Redesigning a minibinder against a bacterial nucleoid-associated protein

The target is IPI35_09615, a nucleoid-associated protein from a Deltaproteobacteria bacterium. Proteins of this class bind bacterial DNA and help to organize it. The sequence used here may be only one domain of the full protein.

Target sequence: MNNLGSMMQGLQQNMMRIKAEAEAAEVEGSAGGGLVTVVATGGQQVLSVRISPAAMDDREMLEDLIVAATNNALTKGKELMAQKLSALTGGLPLPPGLL

The binding site is made mostly of greasy side chains. One part comes from the start of the target's chain, where M1, L4, M7, M8, L11 and M15 offer a run of methionines and leucines, with the polar Q9 and Q12 among them. The other part comes from the end of the chain: L85, L88 and T89 on a helix, then a tail that includes L92, L94, P95, G97, L98 and L99. The binder is a minibinder of 84 residues, built from three helices.

Starting binder sequence: DSAIVQTVRAELRNVAKLDALSAFINTAMRIRLVKRLLREETDPELRRDLREGIRIIKRAHRYYRRKYIREAFARQGLPPPPGQ

Backbone model:
């Protein structure tokens, strides 16, 4: 029991490390069957967008696909964050929409 | 207060410096830790102190759960759900 305080401080440091790793972790979202793909992070940062040449013929459709792929990627990032943080608690559900 | 309870209270002061989500998660992790220690402890006095520590952390956990939920809804421009 003499090290209870250090054990608790270790939990906090471990949580911060896991949270930082999840924030940097990359996820991929897509739309149009892969015509647009977006890479984002668990920390809600968009890193890249790839557009298939086949999507270039219709600007309004392309704009909609970019929005959809981006939102898909950001949602997957929230799901990743929720999974990593929930694992730290022994599986307490963390709704991704509240992150 | 026992040494265990004093340690629990001191660590909760550190948790209070965190954002609500981190505090909610950290209190959950600390409950699990103390429950694991309780399962392996045989000294009745230490077991009593560990149970009291769990009760204290659970109260904080409920507070930070509510705080986290309220803040999350506020960020989305929504009123908090009933009972939160």
């Amino acid at each position: 029991m003499n090290n209870l305080g250090s054990m608790m401080q270790g939990l906090q440091q471990n949580m911060m490390r896991i949270k930082a790793e999840a924030e940097a972790a990359e996820v991929e979202g897509s739309a149009g069957g892969g015509l647009v793909t977006v890479v984002a992070t668990g920390g809600q940062q968009v890193l890249s967008v790839r557009i298939s040449p086949a999507a270039m013929d219709d600007r309004e459709m392309l704009e909609d696909l970019i929005v959809a792929a981006t939102n898909n990627a950001l949602t997957k990032g929230k799901e990743l964050m929720a999974q990593k943080l929930s694992a730290l608690t022994g599986g307490l559900p963390l709704p991704p929409g509240l992150l | 207060d026992s040494a265990i309870v004093q340690t629990v209270r001191a660590e909760l002061r550190n948790v209070a410096k965190l954002d609500a989500l981190s505090a909610f998660i950290n209190t959950a992790m600390r409950i699990r830790l103390v429950k694991r220690l309780l399962r392996e402890e045989t000294d009745p006095e230490l077991r009593r102190d560990l149970r009291e520590g769990i009760r204290i952390i659970k109260r904080a956990h409920r507070y930070y759960r509510r705080k986290y939920i309220r803040e999350a809804f506020a960020r989305q421009g929504l009123p908090p759900p009933p009972g939160q």

The mutants below were tried one after another, each made from the best design so far. Every structure and every shift in binding described here was computed, not measured in a laboratory.

1. The first mutant carried E11Q, on the binder's first helix. E11 touched the target's G5 and M8 and hydrogen-bonded to its Q9. Here's my read on E11Q: probably no real difference in affinity, so the starting design stayed the best so far. Q11 kept G5 and M8 but lost the bond to Q9. Binder R30 also lost its bond to the backbone of M8, while binder N26 gained contact with M15. The negative charge was probably not essential here, since a neutral side chain of similar size served about as well.

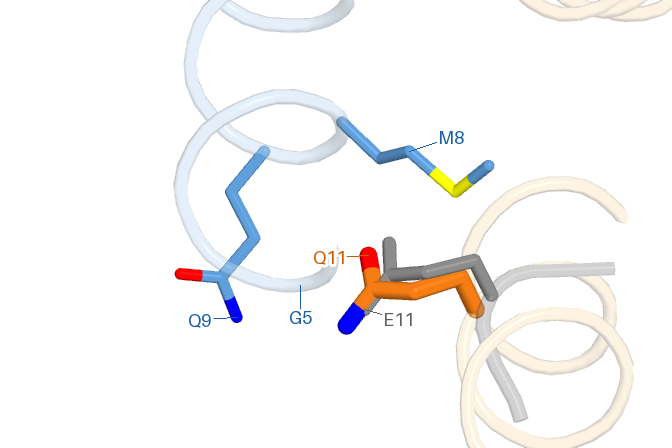
Close-up of E11Q, with the old side chain in gray, the new one in orange and the target's G5, M8 and Q9 in blue. Each close-up shows one of several predicted models, with close polar atoms joined by dashes; the text follows the consensus of the predictions, so the two can differ.

2. Next came M29Y, in the middle of the second helix. M29 sat among the target's L11, M15 and L88. The M29Y mutant, modelled in complex with the target, was seemingly a far weaker binder, and the starting design was kept. The model could not settle on a reliable position for Y29, so there are no new contacts to read. A bulky, partly polar ring may simply suit this greasy spot less well than a slim, flexible methionine.

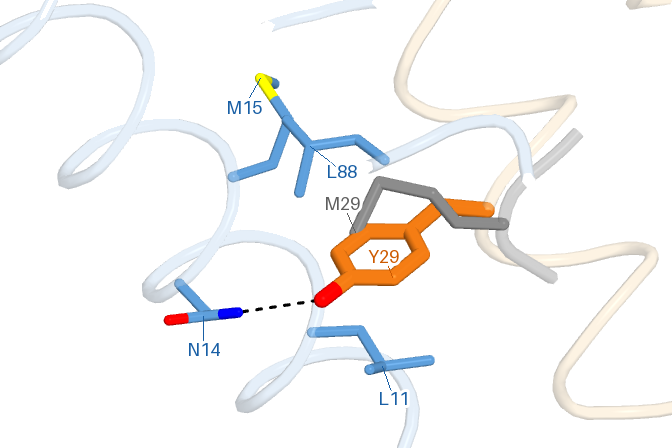
Close-up of M29Y with the target's L11, N14, M15 and L88.

3. The same position was then given a smaller side chain, M29V, again replacing a methionine that touched the target's L11, M15 and L88. Adding M29V to the binder should make binding much weaker, so the best design so far did not change. V29 reached only L11. Elsewhere, binder E11 lost G5 and binder L18 lost Q12, though N26 gained M15. Valine is probably too short to fill the space that methionine filled.

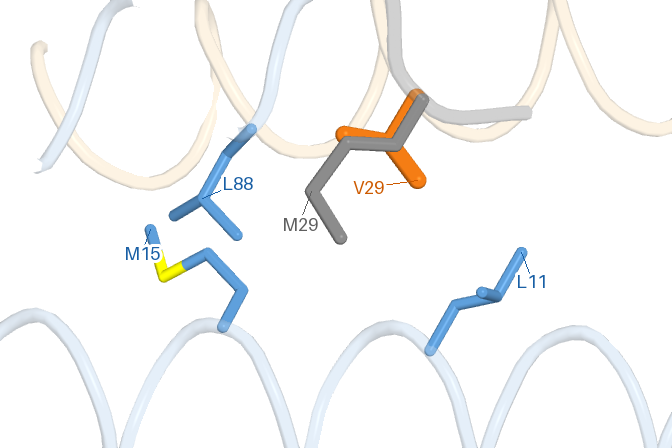
Close-up of M29V with the target's L11, M15 and L88.

4. L37F changed a residue further along the second helix, where L37 touched the target's M1. Against this target, the L37F mutant was predicted to be a worse binder than the best design so far, and it was set aside. F37 actually touched more of the target, reaching M1, L4 and M7, and binder L33 gained L4. In exchange, binder T7 lost L4, and E11 lost both G5 and its hydrogen bond to Q9. The larger ring may have crowded its neighbors, so that its own gains came at their expense.

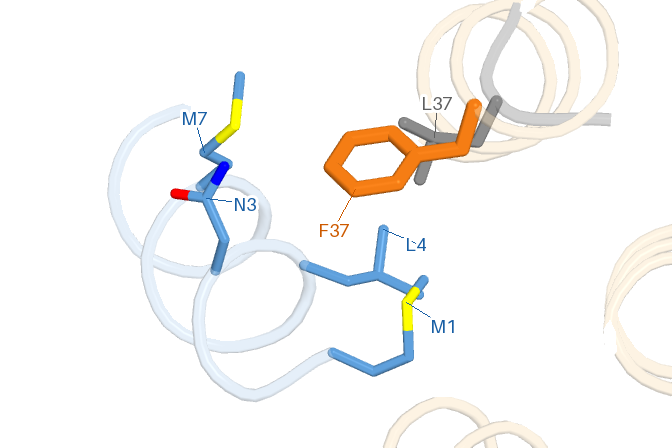
Close-up of L37F with the target's M1, N3, L4 and M7.

5. L50G removed a side chain from the third helix, where L50 also touched the target's M1. The substitution was expected to weaken the complex with the target, and the starting design remained the one to beat. G50 kept only a trace of contact with M1. Binder L37 picked up M7, but E11 lost G5 and R30 lost its hydrogen bond to Q12. Glycine has no side chain to offer and tends to loosen helices, and either could have contributed.

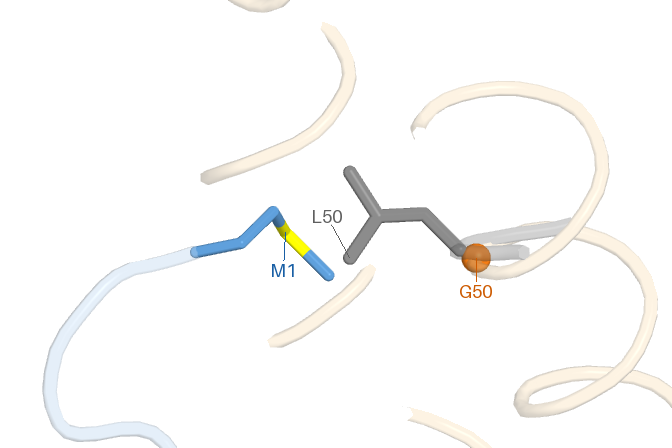
Close-up of L50G with the target's M1.

6. L33P was placed on the second helix, where L33 lay against the target's M7, M8 and L11. Here's my read on L33P: probably a large loss in affinity, with nothing carried forward. The position of P33 could not be modelled reliably. Proline usually disrupts the middle of a helix, which is the likeliest reason for the drop.

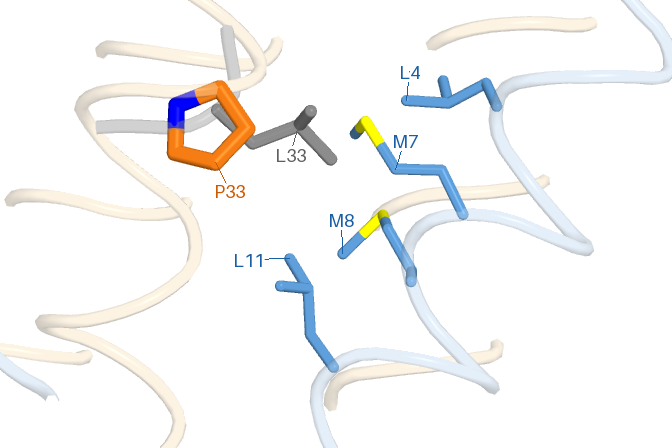
Close-up of L33P with the target's L4, M7, M8 and L11.

7. R32I followed on the same helix. R32 rested against the target's T89 and G90, near the edge of the greasy area. The R32I mutant, modelled in complex with the target, was seemingly a far weaker binder, and the best design so far stood. I32 had no dependable placement. Isoleucine lacks arginine's charge and reach, which may matter here, but the contacts alone don't explain so large a fall.

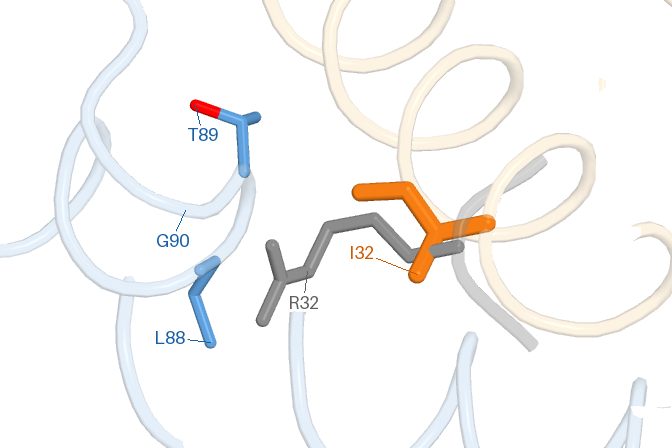
Close-up of R32I with the target's L88, T89 and G90.

8. R36I swapped another arginine on the second helix for isoleucine. R36 had only a marginal contact with the target's M7. Adding R36I to the binder should make binding much weaker, so this substitution was dropped too. I36 held no lasting contact with the target, and binder E11 lost G5. These small changes don't account for the size of the predicted loss.

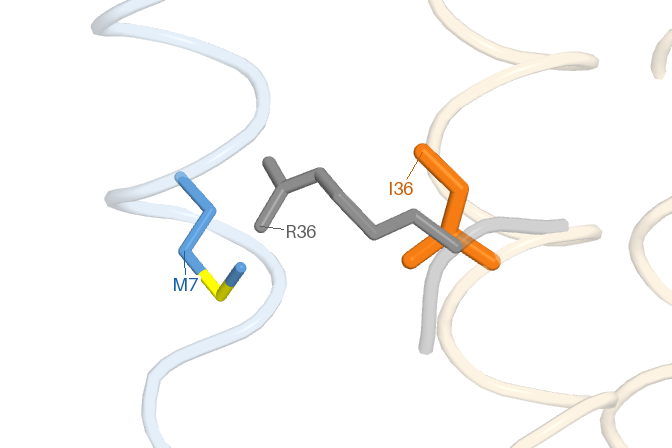
Close-up of R36I with the target's M7.

9. L33E returned to position 33, where leucine touched the target's M7, M8 and L11. Against this target, the L33E mutant was predicted to be a far worse binder than the best design so far, which was again left unchanged. E33 could not be placed with any certainty. A negative charge is probably costly to bury among methionines and leucines.

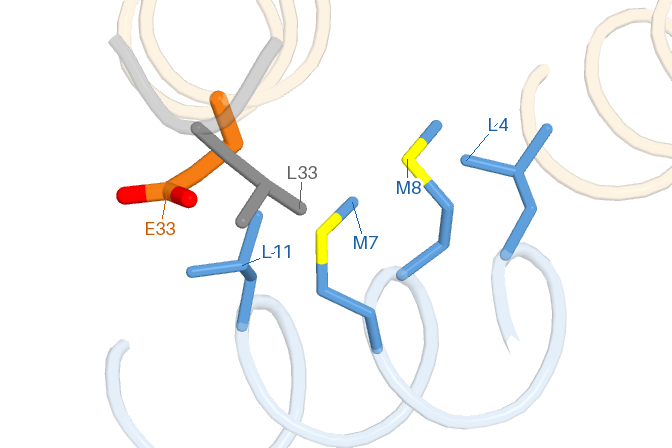
Close-up of L33E with the target's L4, M7, M8 and L11.

10. Y68H moved to the third helix. Y68 touched the target's L98 and hydrogen-bonded to that residue's backbone. The substitution was expected to leave the strength of the complex about the same, and the starting design was retained. H68 gave up L98 and its bond, and lay against P95 instead. Binder L21, F24 and I69 also gained P95, while L21 lost L99, F24 lost L94 and L37 lost M1. The new contacts with P95 may have made up for those that were lost.

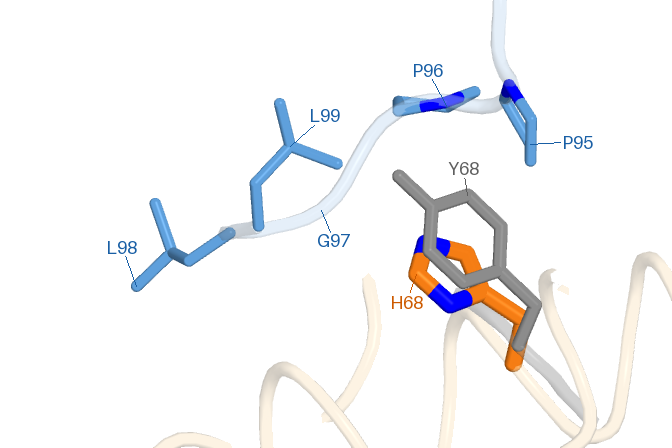
Close-up of Y68H with the target's P95, P96, G97, L98 and L99.

11. I25V trimmed a residue on the second helix that touched the target's M15, L85, L88, T89 and L94. Here's my read on I25V: probably no real difference in affinity, and the best design so far stayed put. V25 kept M15, L85 and T89 but lost L88 and L94, while binder L21 gained L85. Valine is only slightly smaller than isoleucine and just as greasy, which probably explains the tolerance.

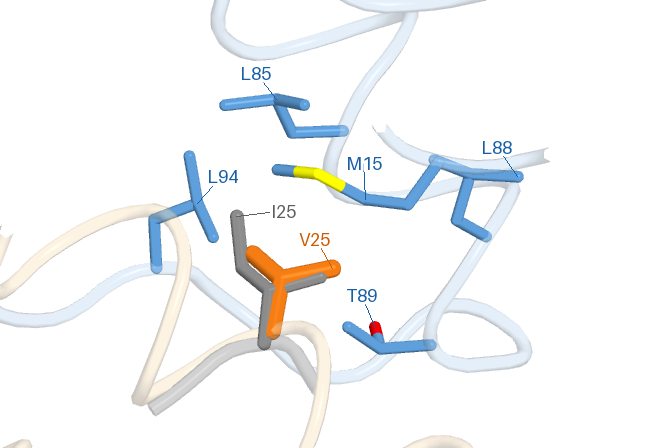
Close-up of I25V with the target's M15, L85, L88, T89 and L94.

12. N26F put an aromatic ring one position along, where N26 touched the target's Q12. The N26F mutant, modelled in complex with the target, was seemingly a far weaker binder, and it was not kept. F26 had no position the model could trust. Phenylalanine is bulkier than asparagine and cannot hydrogen-bond through its side chain, so it was probably a poor match for a spot beside a polar glutamine.

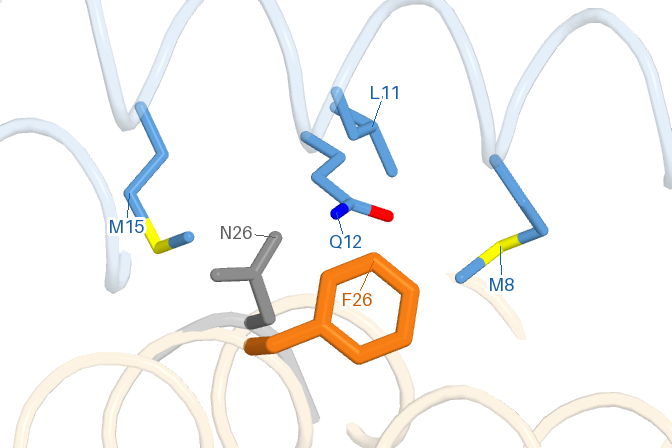
Close-up of N26F with the target's M8, L11, Q12 and M15.

13. R30W replaced an arginine on the second helix that touched the target's M8, hydrogen-bonded to the backbone of M8, and hydrogen-bonded to Q12. Adding R30W to the binder should make binding tighter, and this mutant became the best design so far. W30 kept both interactions with M8 and added L11, giving up the bond to Q12. Around it, binder V8 gained M8, and N26 gained M15 and a hydrogen bond to the backbone of Q12, while E11 lost G5 and R32 lost G90. A large aromatic side chain probably suits the greasy surface around M8 and L11 better than a charged one.

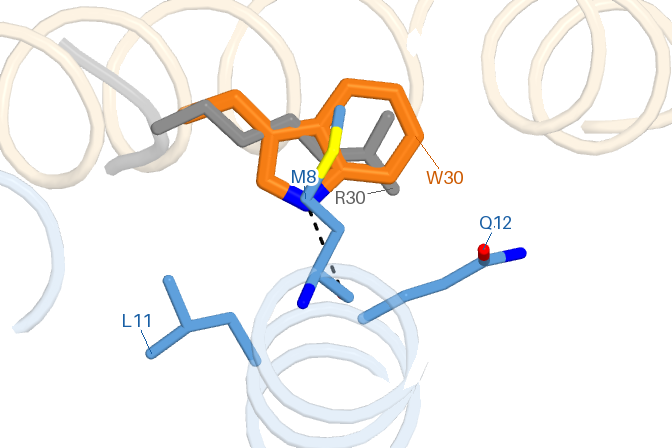
Close-up of R30W with the target's M8, L11 and Q12.

14. With W30 now in place, L50M revisited the third helix, where L50 touched the target's M1. Against this target, the L50M mutant was predicted to be about as good a binder as the best design so far, so the W30 design was kept as it was. M50 held no steady contact with the target, and binder L37 lost M1 as well. Methionine is still greasy and helix-friendly, which may be why it was tolerated.

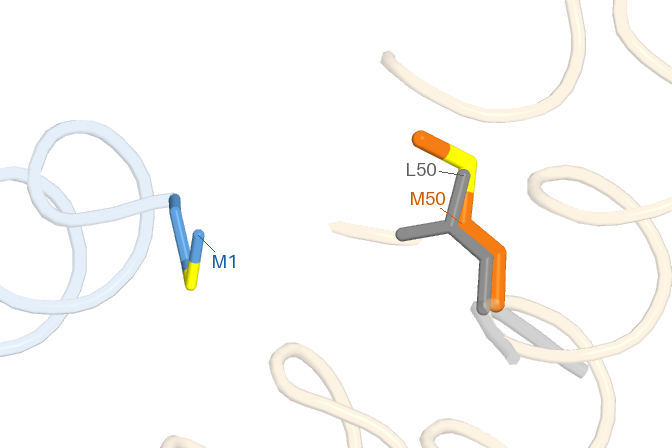
Close-up of L50M with the target's M1.

15. I4V shortened a side chain near the start of the first helix, where I4 touched the target's M1 and L4. The substitution was expected to leave the complex with the target much the same, and the W30 design was carried on. V4 retained only a slight contact with L4, while binder L46 gained M1. The loss was probably small because valine is nearly as large and just as greasy.

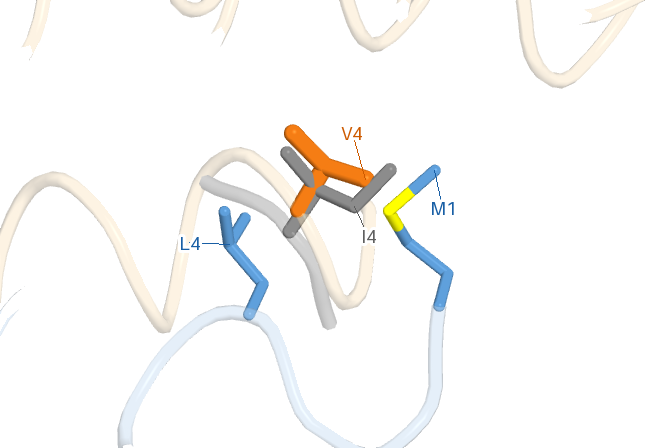
Close-up of I4V with the target's M1 and L4.

16. Y68W came back to position 68, where tyrosine touched the target's L98 and hydrogen-bonded to its backbone. Here's my read on Y68W: probably a gain in affinity, and the design carrying both W30 and W68 became the best so far. W68 kept both interactions with L98 and added contact with L94. Its larger aromatic surface probably covers more of the target's greasy tail.

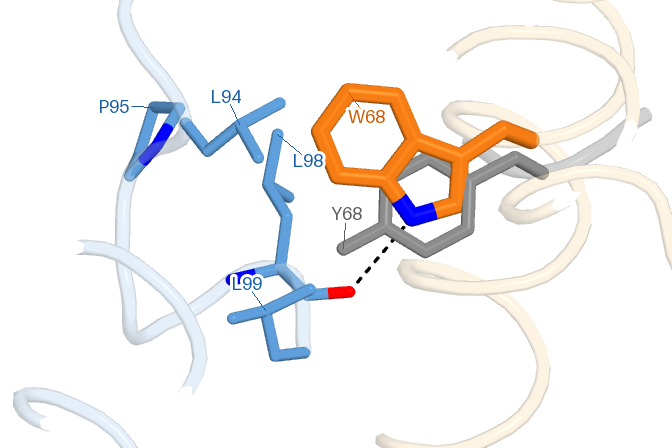
Close-up of Y68W with the target's L94, P95, L98 and L99.

17. L33N was tried on top of both tryptophans, at the leucine that touched the target's M7, M8 and L11. The L33N mutant, modelled in complex with the target, was seemingly no different as a binder, and the design with two tryptophans was left as it was. N33 kept M7 and L11 but lost M8. Binder L37 gained M7, and R32 lost T89. Asparagine is polar but uncharged, which may make it easier to accommodate here than glutamate.

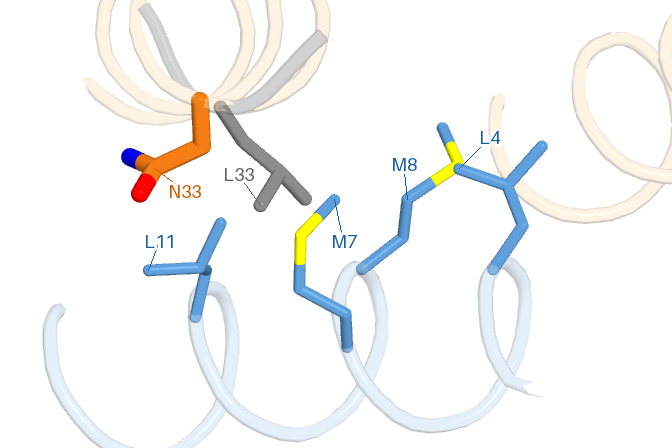
Close-up of L33N with the target's L4, M7, M8 and L11.

The best design overall was therefore the starting binder with R30W and Y68W. It was predicted to bind far better than the start.

Final binder sequence: DSAIVQTVRAELRNVAKLDALSAFINTAMWIRLVKRLLREETDPELRRDLREGIRIIKRAHRYYRRKWIREAFARQGLPPPPGQ

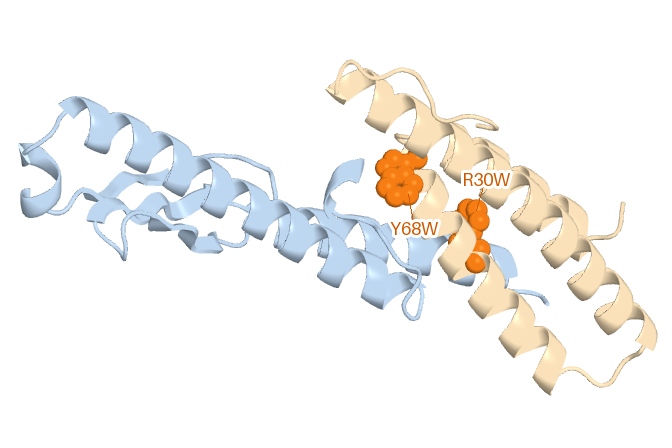
The whole final complex, with the target in pale blue, the binder in pale orange and the side chains that differ from the start as orange spheres.

What does this target want from a binder? The predictions favor a second helix that lays greasy side chains along the target's methionines and leucines. Position 29 did best with methionine; a bulkier tyrosine and a shorter valine both looked much worse. Position 25 accepted either isoleucine or valine. At position 30, tryptophan was favored over arginine, as it covered M8 and L11 while keeping a hydrogen bond to the backbone of M8.

The target's tail favors a broad aromatic residue at position 68 that can both touch L98 and hydrogen-bond to its backbone. Tryptophan was the best of the three tried, though histidine matched tyrosine by shifting to P95.

Around the target's M1, the needs look looser. Small greasy swaps at positions 4 and 50 made little difference, but glycine at 50 and phenylalanine at 37 were both predicted to hurt.

Polar residues still have a place. Asparagine suited position 26 far better than phenylalanine did, and the arginines at 32 and 36 seem worth keeping, even though their contacts don't fully show why. At position 11, glutamate and glutamine looked interchangeable. Position 33 is best kept free of proline and glutamate; leucine and asparagine looked equal there, but asparagine was tested only alongside the two tryptophans, so that tolerance may depend on them.